The target is prephenate dehydrogenase from Alteromonadaceae.

Target sequence: MNQVIDSLKQNLQLLYRKALDADARLDQLSAQGKGKFQQIFPAHAGFGTDNTRFSPYVAEVAEQVLQIEQAIDTPEPELIADTVKKMELLFSTLANFSASLKS

Starting minibinder sequence: MAGGFERHQKIILKVFSRTSNPEDLRDLIEFLEEKLRNDSDLTPRRRRIYRKTLRVLRRRLRELEA

Folding the sequences together gives this model.
Amino acid sequence: MNQVIDSLKQNLQLLYRKALDADARLDQLSAQGKGKFQQIFPAHAGFGTDNTRFSPYVAEVAEQVLQIEQAIDTPEPELIADTVKKMELLFSTLANFSASLKS
Amino acid sequence: MAGGFERHQKIILKVFSRTSNPEDLRDLIEFLEEKLRNDSDLTPRRRRIYRKTLRVLRRRLRELEA
């Protein structure tokens, strides 16, 4: 369990770096008049937040990591799986966003 | 609204304050320092965010290495 939690925290740090950088680019594009950005994820993606920036979604995942760490017993497997799924969605979307900036 | 961003920041940094790995903290600190030094396109709001994050990370790193 501790190795799972440590791995989730390491991935969260990487996500946070990518999200900070992506959000800074979105702010820059918006300031240049180049962006009327839609929500990062549609409602059916499973996130409880709805935002045009990445950091609120990373915060939602961070809350789930804290829940996993603070579980008195073994955390529900579905919570761990949902957390991993959300991390994968964020990594994939951040990678696609970064690729779109290089074009 | 300022409360929305600061709430998100607090949640994320709460996770980082519980990490036991100083190398991960150093990597994130170096990342933010490099961006503040070299990214001329950061808005003033983003610069403030990075500086606040650095203060929290540096404090936690000192606690782990004390």

Every structure and binding outcome here comes from prediction, and none has been measured.

Q: Are the binder mutations His8Asp and Lys14Thr together predicted to strengthen or weaken the complex?

A: They do neither in the prediction, so the starting design stays. Both sit on the binder's first helix and keep the same partners: position 8 lies against the target's Pro56 and Ala59, and position 14 against its Leu66. These are nonpolar contacts, which may be why the changes in charge matter little.

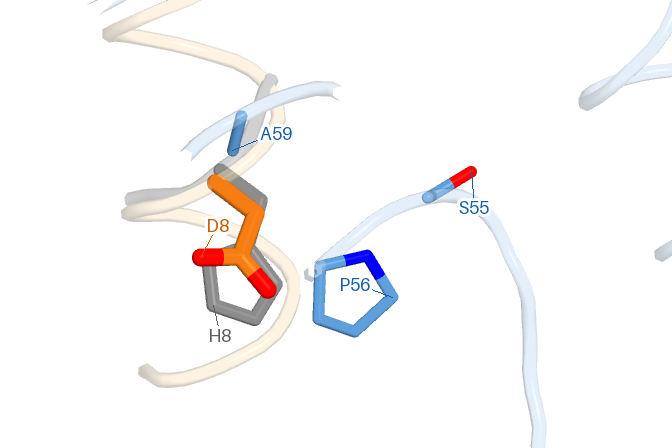
His8Asp is shown with the old side chain in gray, the new one in orange, and the target's Ser55, Pro56 and Ala59 in blue. Only one of the repeated predictions is pictured each time, with dashes for its possible hydrogen bonds; the text follows the consensus of the predictions, so the two can differ.

Q: Does Phe31Met make the modelled binder–target association less stable?

A: No, predicted stability is about the same, and Phe31 stays. From the second helix, phenylalanine rests on the target's Arg17. The flexible methionine also reaches target Tyr16 and Leu20, but the binder's Leu28 loses touch with Arg17, so the changes may cancel.

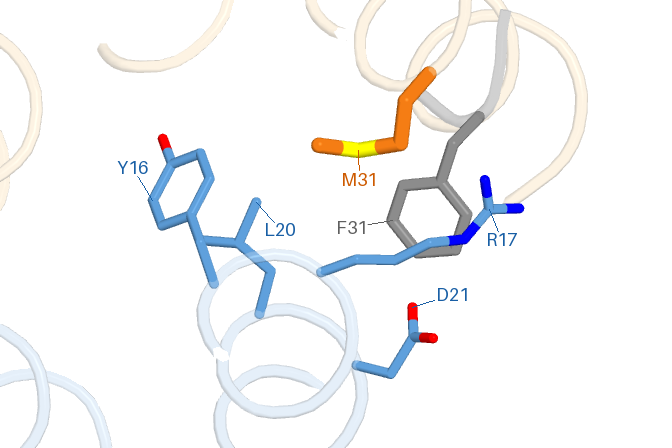
Phe31Met is shown beside the target's Tyr16, Arg17, Leu20 and Asp21.

Q: True or false: Asp24Tyr would cost the binder some of its predicted binding.

A: False; computed binding is retained, though with no gain the mutation is dropped. Aspartate at this second-helix position leans on the target's Gln13, whereas tyrosine lies against its Gln10 and forms a hydrogen bond there. Swapping one glutamine for another looks like an even trade.

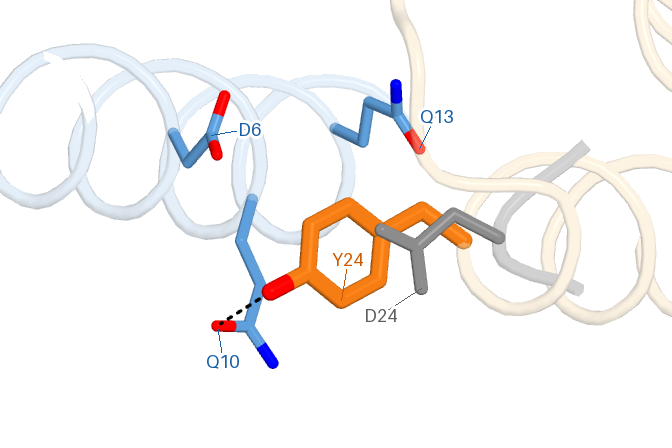
Asp24Tyr is shown with the target's Asp6, Gln10 and Gln13.

Q: What's the likely effect of Phe5Met?

A: Likely a gain in predicted binding, and this mutant becomes the best design so far. Position 5 lies in a loop near the binder's N-terminus, where neither side chain keeps steady contact with the target. The contacts don't explain the improvement.

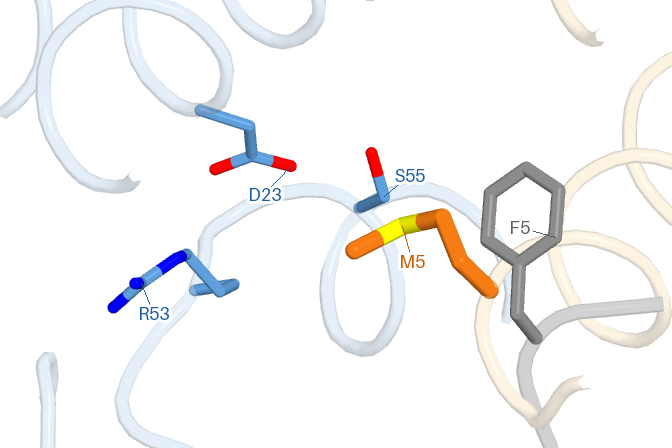
Phe5Met is shown with the target's Asp23, Arg53 and Ser55.

Q: With Met5 in place, does Asp27Gln strengthen or weaken the modelled complex?

A: It does neither in the prediction and is left behind. The binder's Asp27, on the second helix, has no lasting contact with the target, and the longer glutamine only grazes target Gln13 and Arg17. Elsewhere, binder Thr43 picks up the target's own Asp27, while binder Thr53 slips off the target's Tyr16.

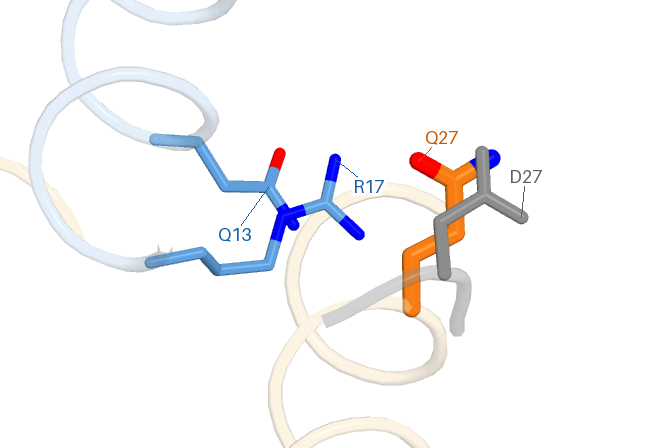
Asp27Gln is shown near the target's Gln13 and Arg17.

Q: Do Arg18Glu and Phe31Asp together make the association less stable?

A: Yes, it is predicted to be far less stable, and neither is kept. Arg18, on the binder's first helix, forms a backbone hydrogen bond with target Lys9 and a salt bridge with target Glu69. Glutamate loses both and sets a negative charge beside Glu69. At position 31, aspartate only brushes the target's Arg17, where phenylalanine sat firmly. Binder Ile11 and Thr53 also lose their packing against target Ala59 and Tyr16, respectively. Repulsion and lost packing are both plausible causes, but this mutant can't separate them.

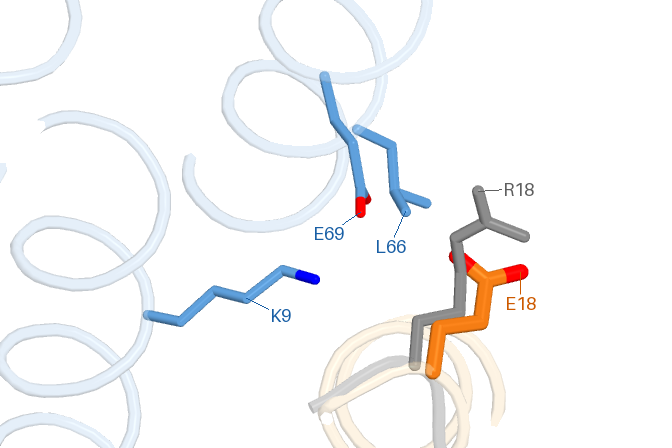
Arg18Glu is shown with the target's Lys9, Leu66 and Glu69.

Q: True or false: Arg46Asp with Tyr50His would cost the binder some binding.

A: False; predicted binding holds, and the best design so far is unchanged. On the third helix, Arg46 lies across the target's Asp23 and Ala24 and pairs with its Asp27, but also sits near its positive Arg53. Aspartate gives up those contacts and faces a like charge in Asp27. Histidine at 50 meets target Leu20 as tyrosine does. Relief from one repulsion may partly offset the losses, or this salt bridge may simply contribute little.

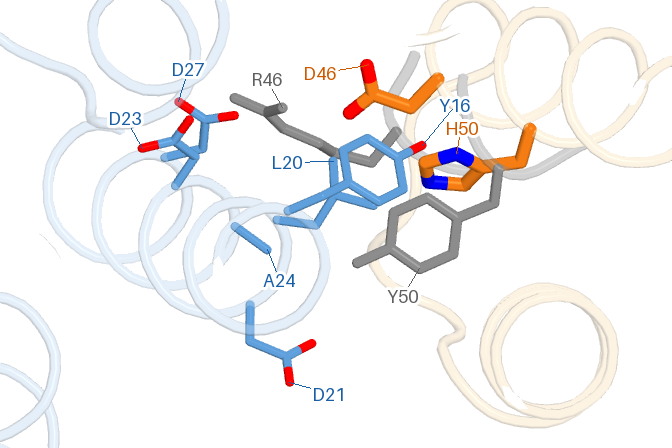
Arg46Asp and Tyr50His are shown with target residues including Leu20, Asp23, Ala24 and Asp27.

Q: What's the likely effect of Ile11Leu plus Thr19Arg?

A: Likely no real change in computed binding, so neither first-helix mutation is adopted. Leucine covers the target's Ala59 and Glu63 just as isoleucine does. Thr19 hardly reaches target Lys9, while arginine lies along it, adding a hydrogen bond to target Asn2 and a salt bridge to target Asp6. Binder Thr53 loses its packing with the target's Tyr16. New polar contacts must compete with water, which may limit their value here.

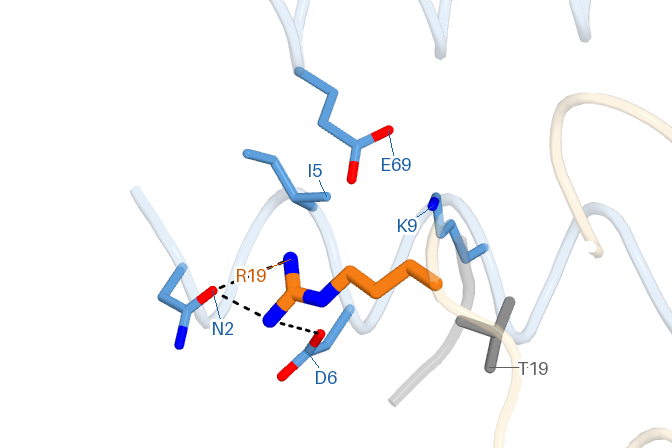
Thr19Arg is shown with target residues including Asn2, Asp6 and Lys9.

Q: Do Val15Glu and Phe31Ala strengthen or weaken the complex?

A: They weaken it severely in the prediction and are discarded. Val15, on the first helix, nestles among the target's Lys9, Leu12, Ala62 and Leu66, while Phe31 covers its Arg17. The mutant can't be placed reliably on the target, so its contacts are unknown. A charge in a largely nonpolar patch could be responsible, as could the missing ring, or both.

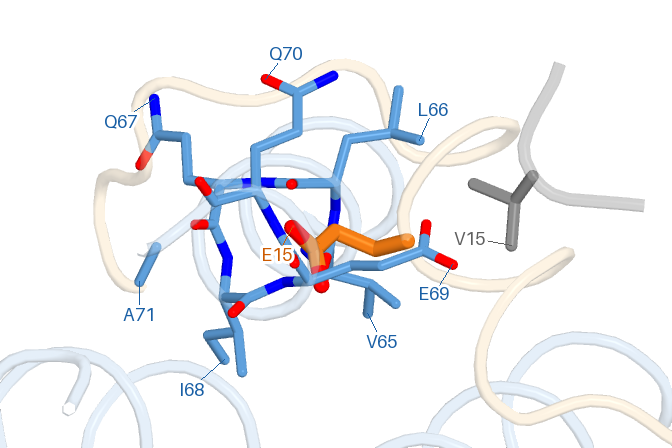
Val15Glu is laid onto the earlier design's pose, with the target's Val65 through Ala71 drawn.

Q: Do Thr19Leu and Asp24Thr make the association less stable?

A: No, the modelled association becomes more stable, and both join Met5 in the best design so far. Leucine settles against target Lys9, which threonine only skims, and the lysine's hydrocarbon stem is a reasonable partner for it. Binder Asp24 by now packs and hydrogen-bonds with target Gln10; threonine keeps that bond and shifts its packing to target Gln13. The gain comes despite binder Val15, Asp41 and Arg46 losing packing with target Lys9, Gln28 and Ala24, respectively. Neither mutation can be credited alone.

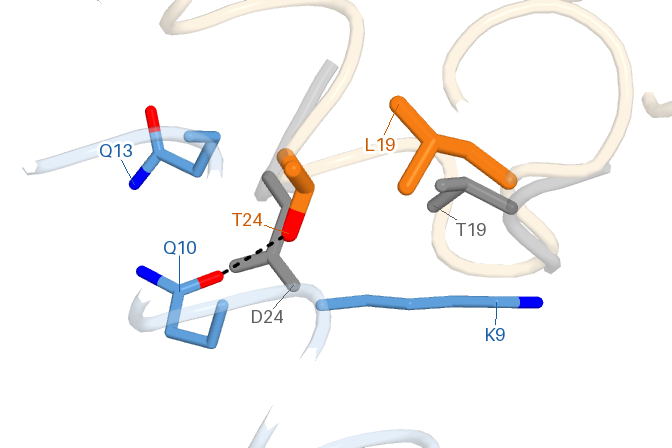
Asp24Thr and Thr19Leu are shown with the target's Lys9, Gln10 and Gln13.

Q: True or false: Ile11Thr would cost the binder some of its hold on the target.

A: True, binding is predicted to fall, so Ile11 stays. Both side chains touch the target's Ala59, Ala62 and Glu63, so the partners alone don't explain it. Threonine is smaller and more polar, and since leucine was tolerated in an earlier pair, the position probably prefers a larger hydrophobic residue.

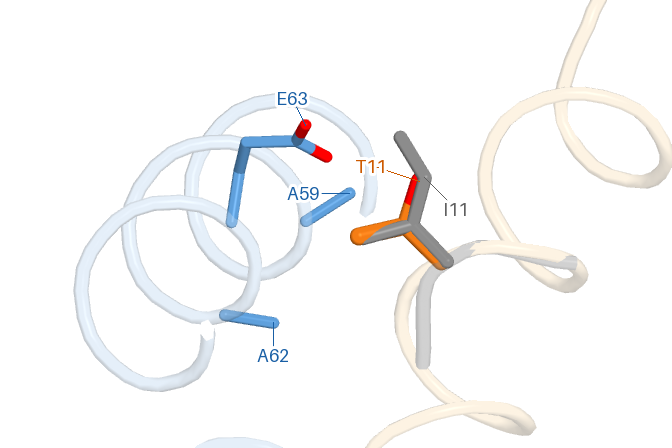
Ile11Thr is shown against the target's Ala59, Ala62 and Glu63.

Q: What's the likely effect of Val15Thr?

A: Likely a gain in modelled binding, and Thr15 is carried forward. Valine touches the target's Leu12, Ala62 and Leu66, while the similarly shaped threonine keeps only Ala62. Around it, binder His8 and Ile12 gain target Ser55, and binder Phe16 gains target Leu12. Meanwhile binder His8, Ile11 and Lys14 let go of target Ala59, Ala62 and Leu66, respectively. The benefit may come from the first helix settling a little differently.

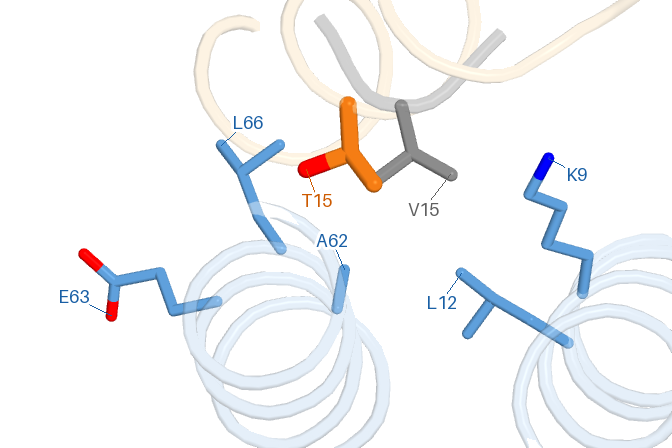
Val15Thr is shown with target residues including Leu12, Ala62 and Leu66.

Q: Do Phe31Trp and Thr53His strengthen or weaken the complex?

A: They are predicted to strengthen it, and both enter the best design so far. Tryptophan spreads a larger ring over the target's Arg17, Leu20 and Asp21, the same residues phenylalanine now touches. On the third helix, Thr53 scarcely meets target Tyr16, whereas histidine presses against it and forms a hydrogen bond. Either could supply the gain. It comes even though binder Ile12 loses target Val58, binder Thr24 and Leu28 each lose an interaction with target Gln13, and binder Asp39 nears the target's negative Asp21.

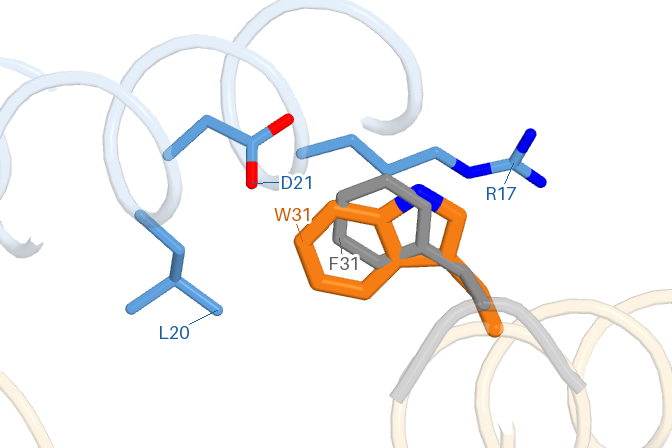
Phe31Trp is shown with the target's Arg17, Leu20 and Asp21.

Q: Does Leu19Tyr make the association less stable?

A: Yes, computed stability drops, and Leu19 stays. Leucine now fits against the target's Lys9, Leu66 and Glu69. Tyrosine trades Leu66 for target Leu12 and Val65, and adds a hydrogen bond to Glu69 and a backbone one with target Gln13. Binder Ser20 also bonds to Gln13, but binder Phe16 and Thr24 lose their packing with Leu12 and Gln13, respectively. The bulky ring may be displacing neighbours whose contacts are worth more than its own.

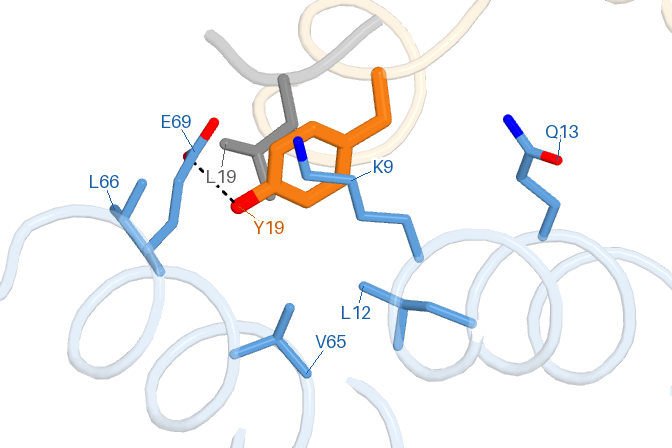
Leu19Tyr is shown with the target's Lys9, Leu12, Gln13, Val65, Leu66 and Glu69.

Q: True or false: Phe16Thr with Arg18Ser would cost the binder some binding.

A: True, predicted binding is lost, and neither is kept. Phe16, on the first helix, spans the target's Leu12, Gln13 and Tyr16, while threonine reaches only Tyr16. Arg18 now lies against target Leu66, which serine just grazes. Binder Ile12, Leu19 and Leu28 gain target Val58, Val65 and Arg17, respectively, but that apparently can't make up for shortening both side chains.

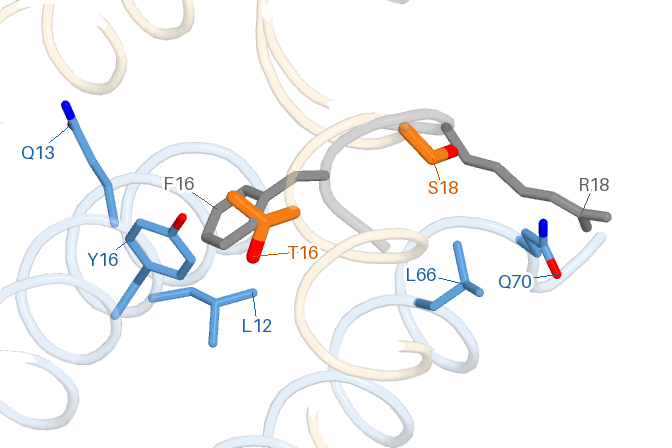
Phe16Thr and Arg18Ser are shown with target residues including Leu12, Gln13, Tyr16 and Leu66.

Q: What's the likely effect of Thr15Asn?

A: Likely a large loss in predicted binding, so Thr15 stays. Asparagine keeps the target's Ala62 and adds its Glu63, while binder Leu19, Leu28 and His53 gain target Val65, Arg17 and Leu20, respectively. These contacts don't account for the drop. Perhaps the more polar amide fits poorly in a space suited to the compact, beta-branched shape of valine and threonine.

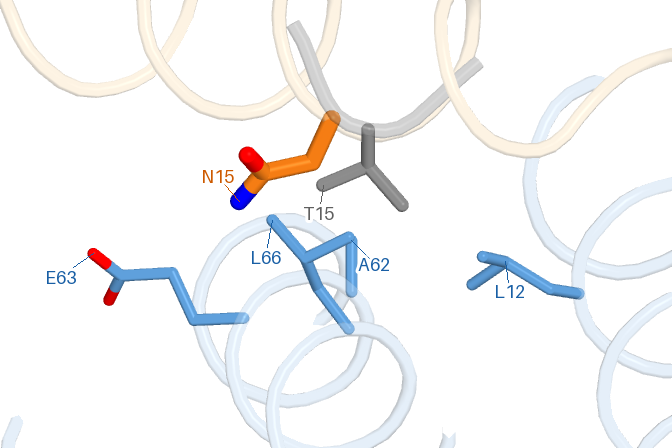
Thr15Asn is shown with the target's Leu12, Ala62, Glu63 and Leu66.

The best design overall carries Phe5Met, Val15Thr, Thr19Leu, Asp24Thr, Phe31Trp and Thr53His. It is predicted to bind far better than the starting design, and its interface is modelled with confidence.

Final sequence: MAGGMERHQKIILKTFSRLSNPETLRDLIEWLEEKLRNDSDLTPRRRRIYRKHLRVLRRRLRELEA

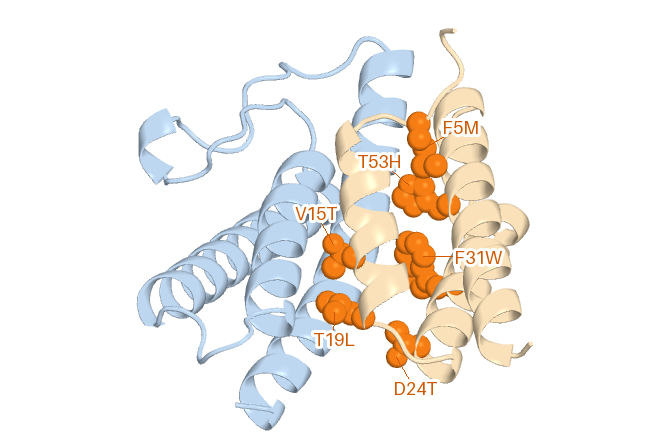
The whole final complex is shown with the target in pale blue, the binder in pale orange, and the side chains that differ from the start as orange spheres.

The predictions favor a binder whose first helix fits closely against the target's helices. That means an aliphatic side chain like Ile11 over target Ala59, a small branched one at 15 against target Ala62, with threonine the best tried, and leucine over tyrosine at 19, beside target Lys9, Leu66 and Glu69. Binder Phe16 and Arg18 are worth keeping, although they were shortened only together. Methionine is favored at 5 for reasons the contacts don't reveal.

Around the target's Tyr16, Arg17 and Leu20, the predictions favor rings, with Trp31 and the hydrogen-bonding His53 helping as a pair. Thr24, which arrived with Leu19, covers target Gln13. Binder Ile12 and Leu28 also contact Tyr16, and binder Lys35, Asp39 and Arg45 form salt bridges with target Asp21, Arg25 and Asp27, respectively, though none of these positions was varied.

The changes to avoid are threonine at 11, asparagine at 15 and tyrosine at 19. Paired mutations also argue against an acid at 15 or 18 and a small or acidic residue at 31. Across these models, side-chain size and fit appear to be a better guide than extra hydrogen bonds or salt bridges.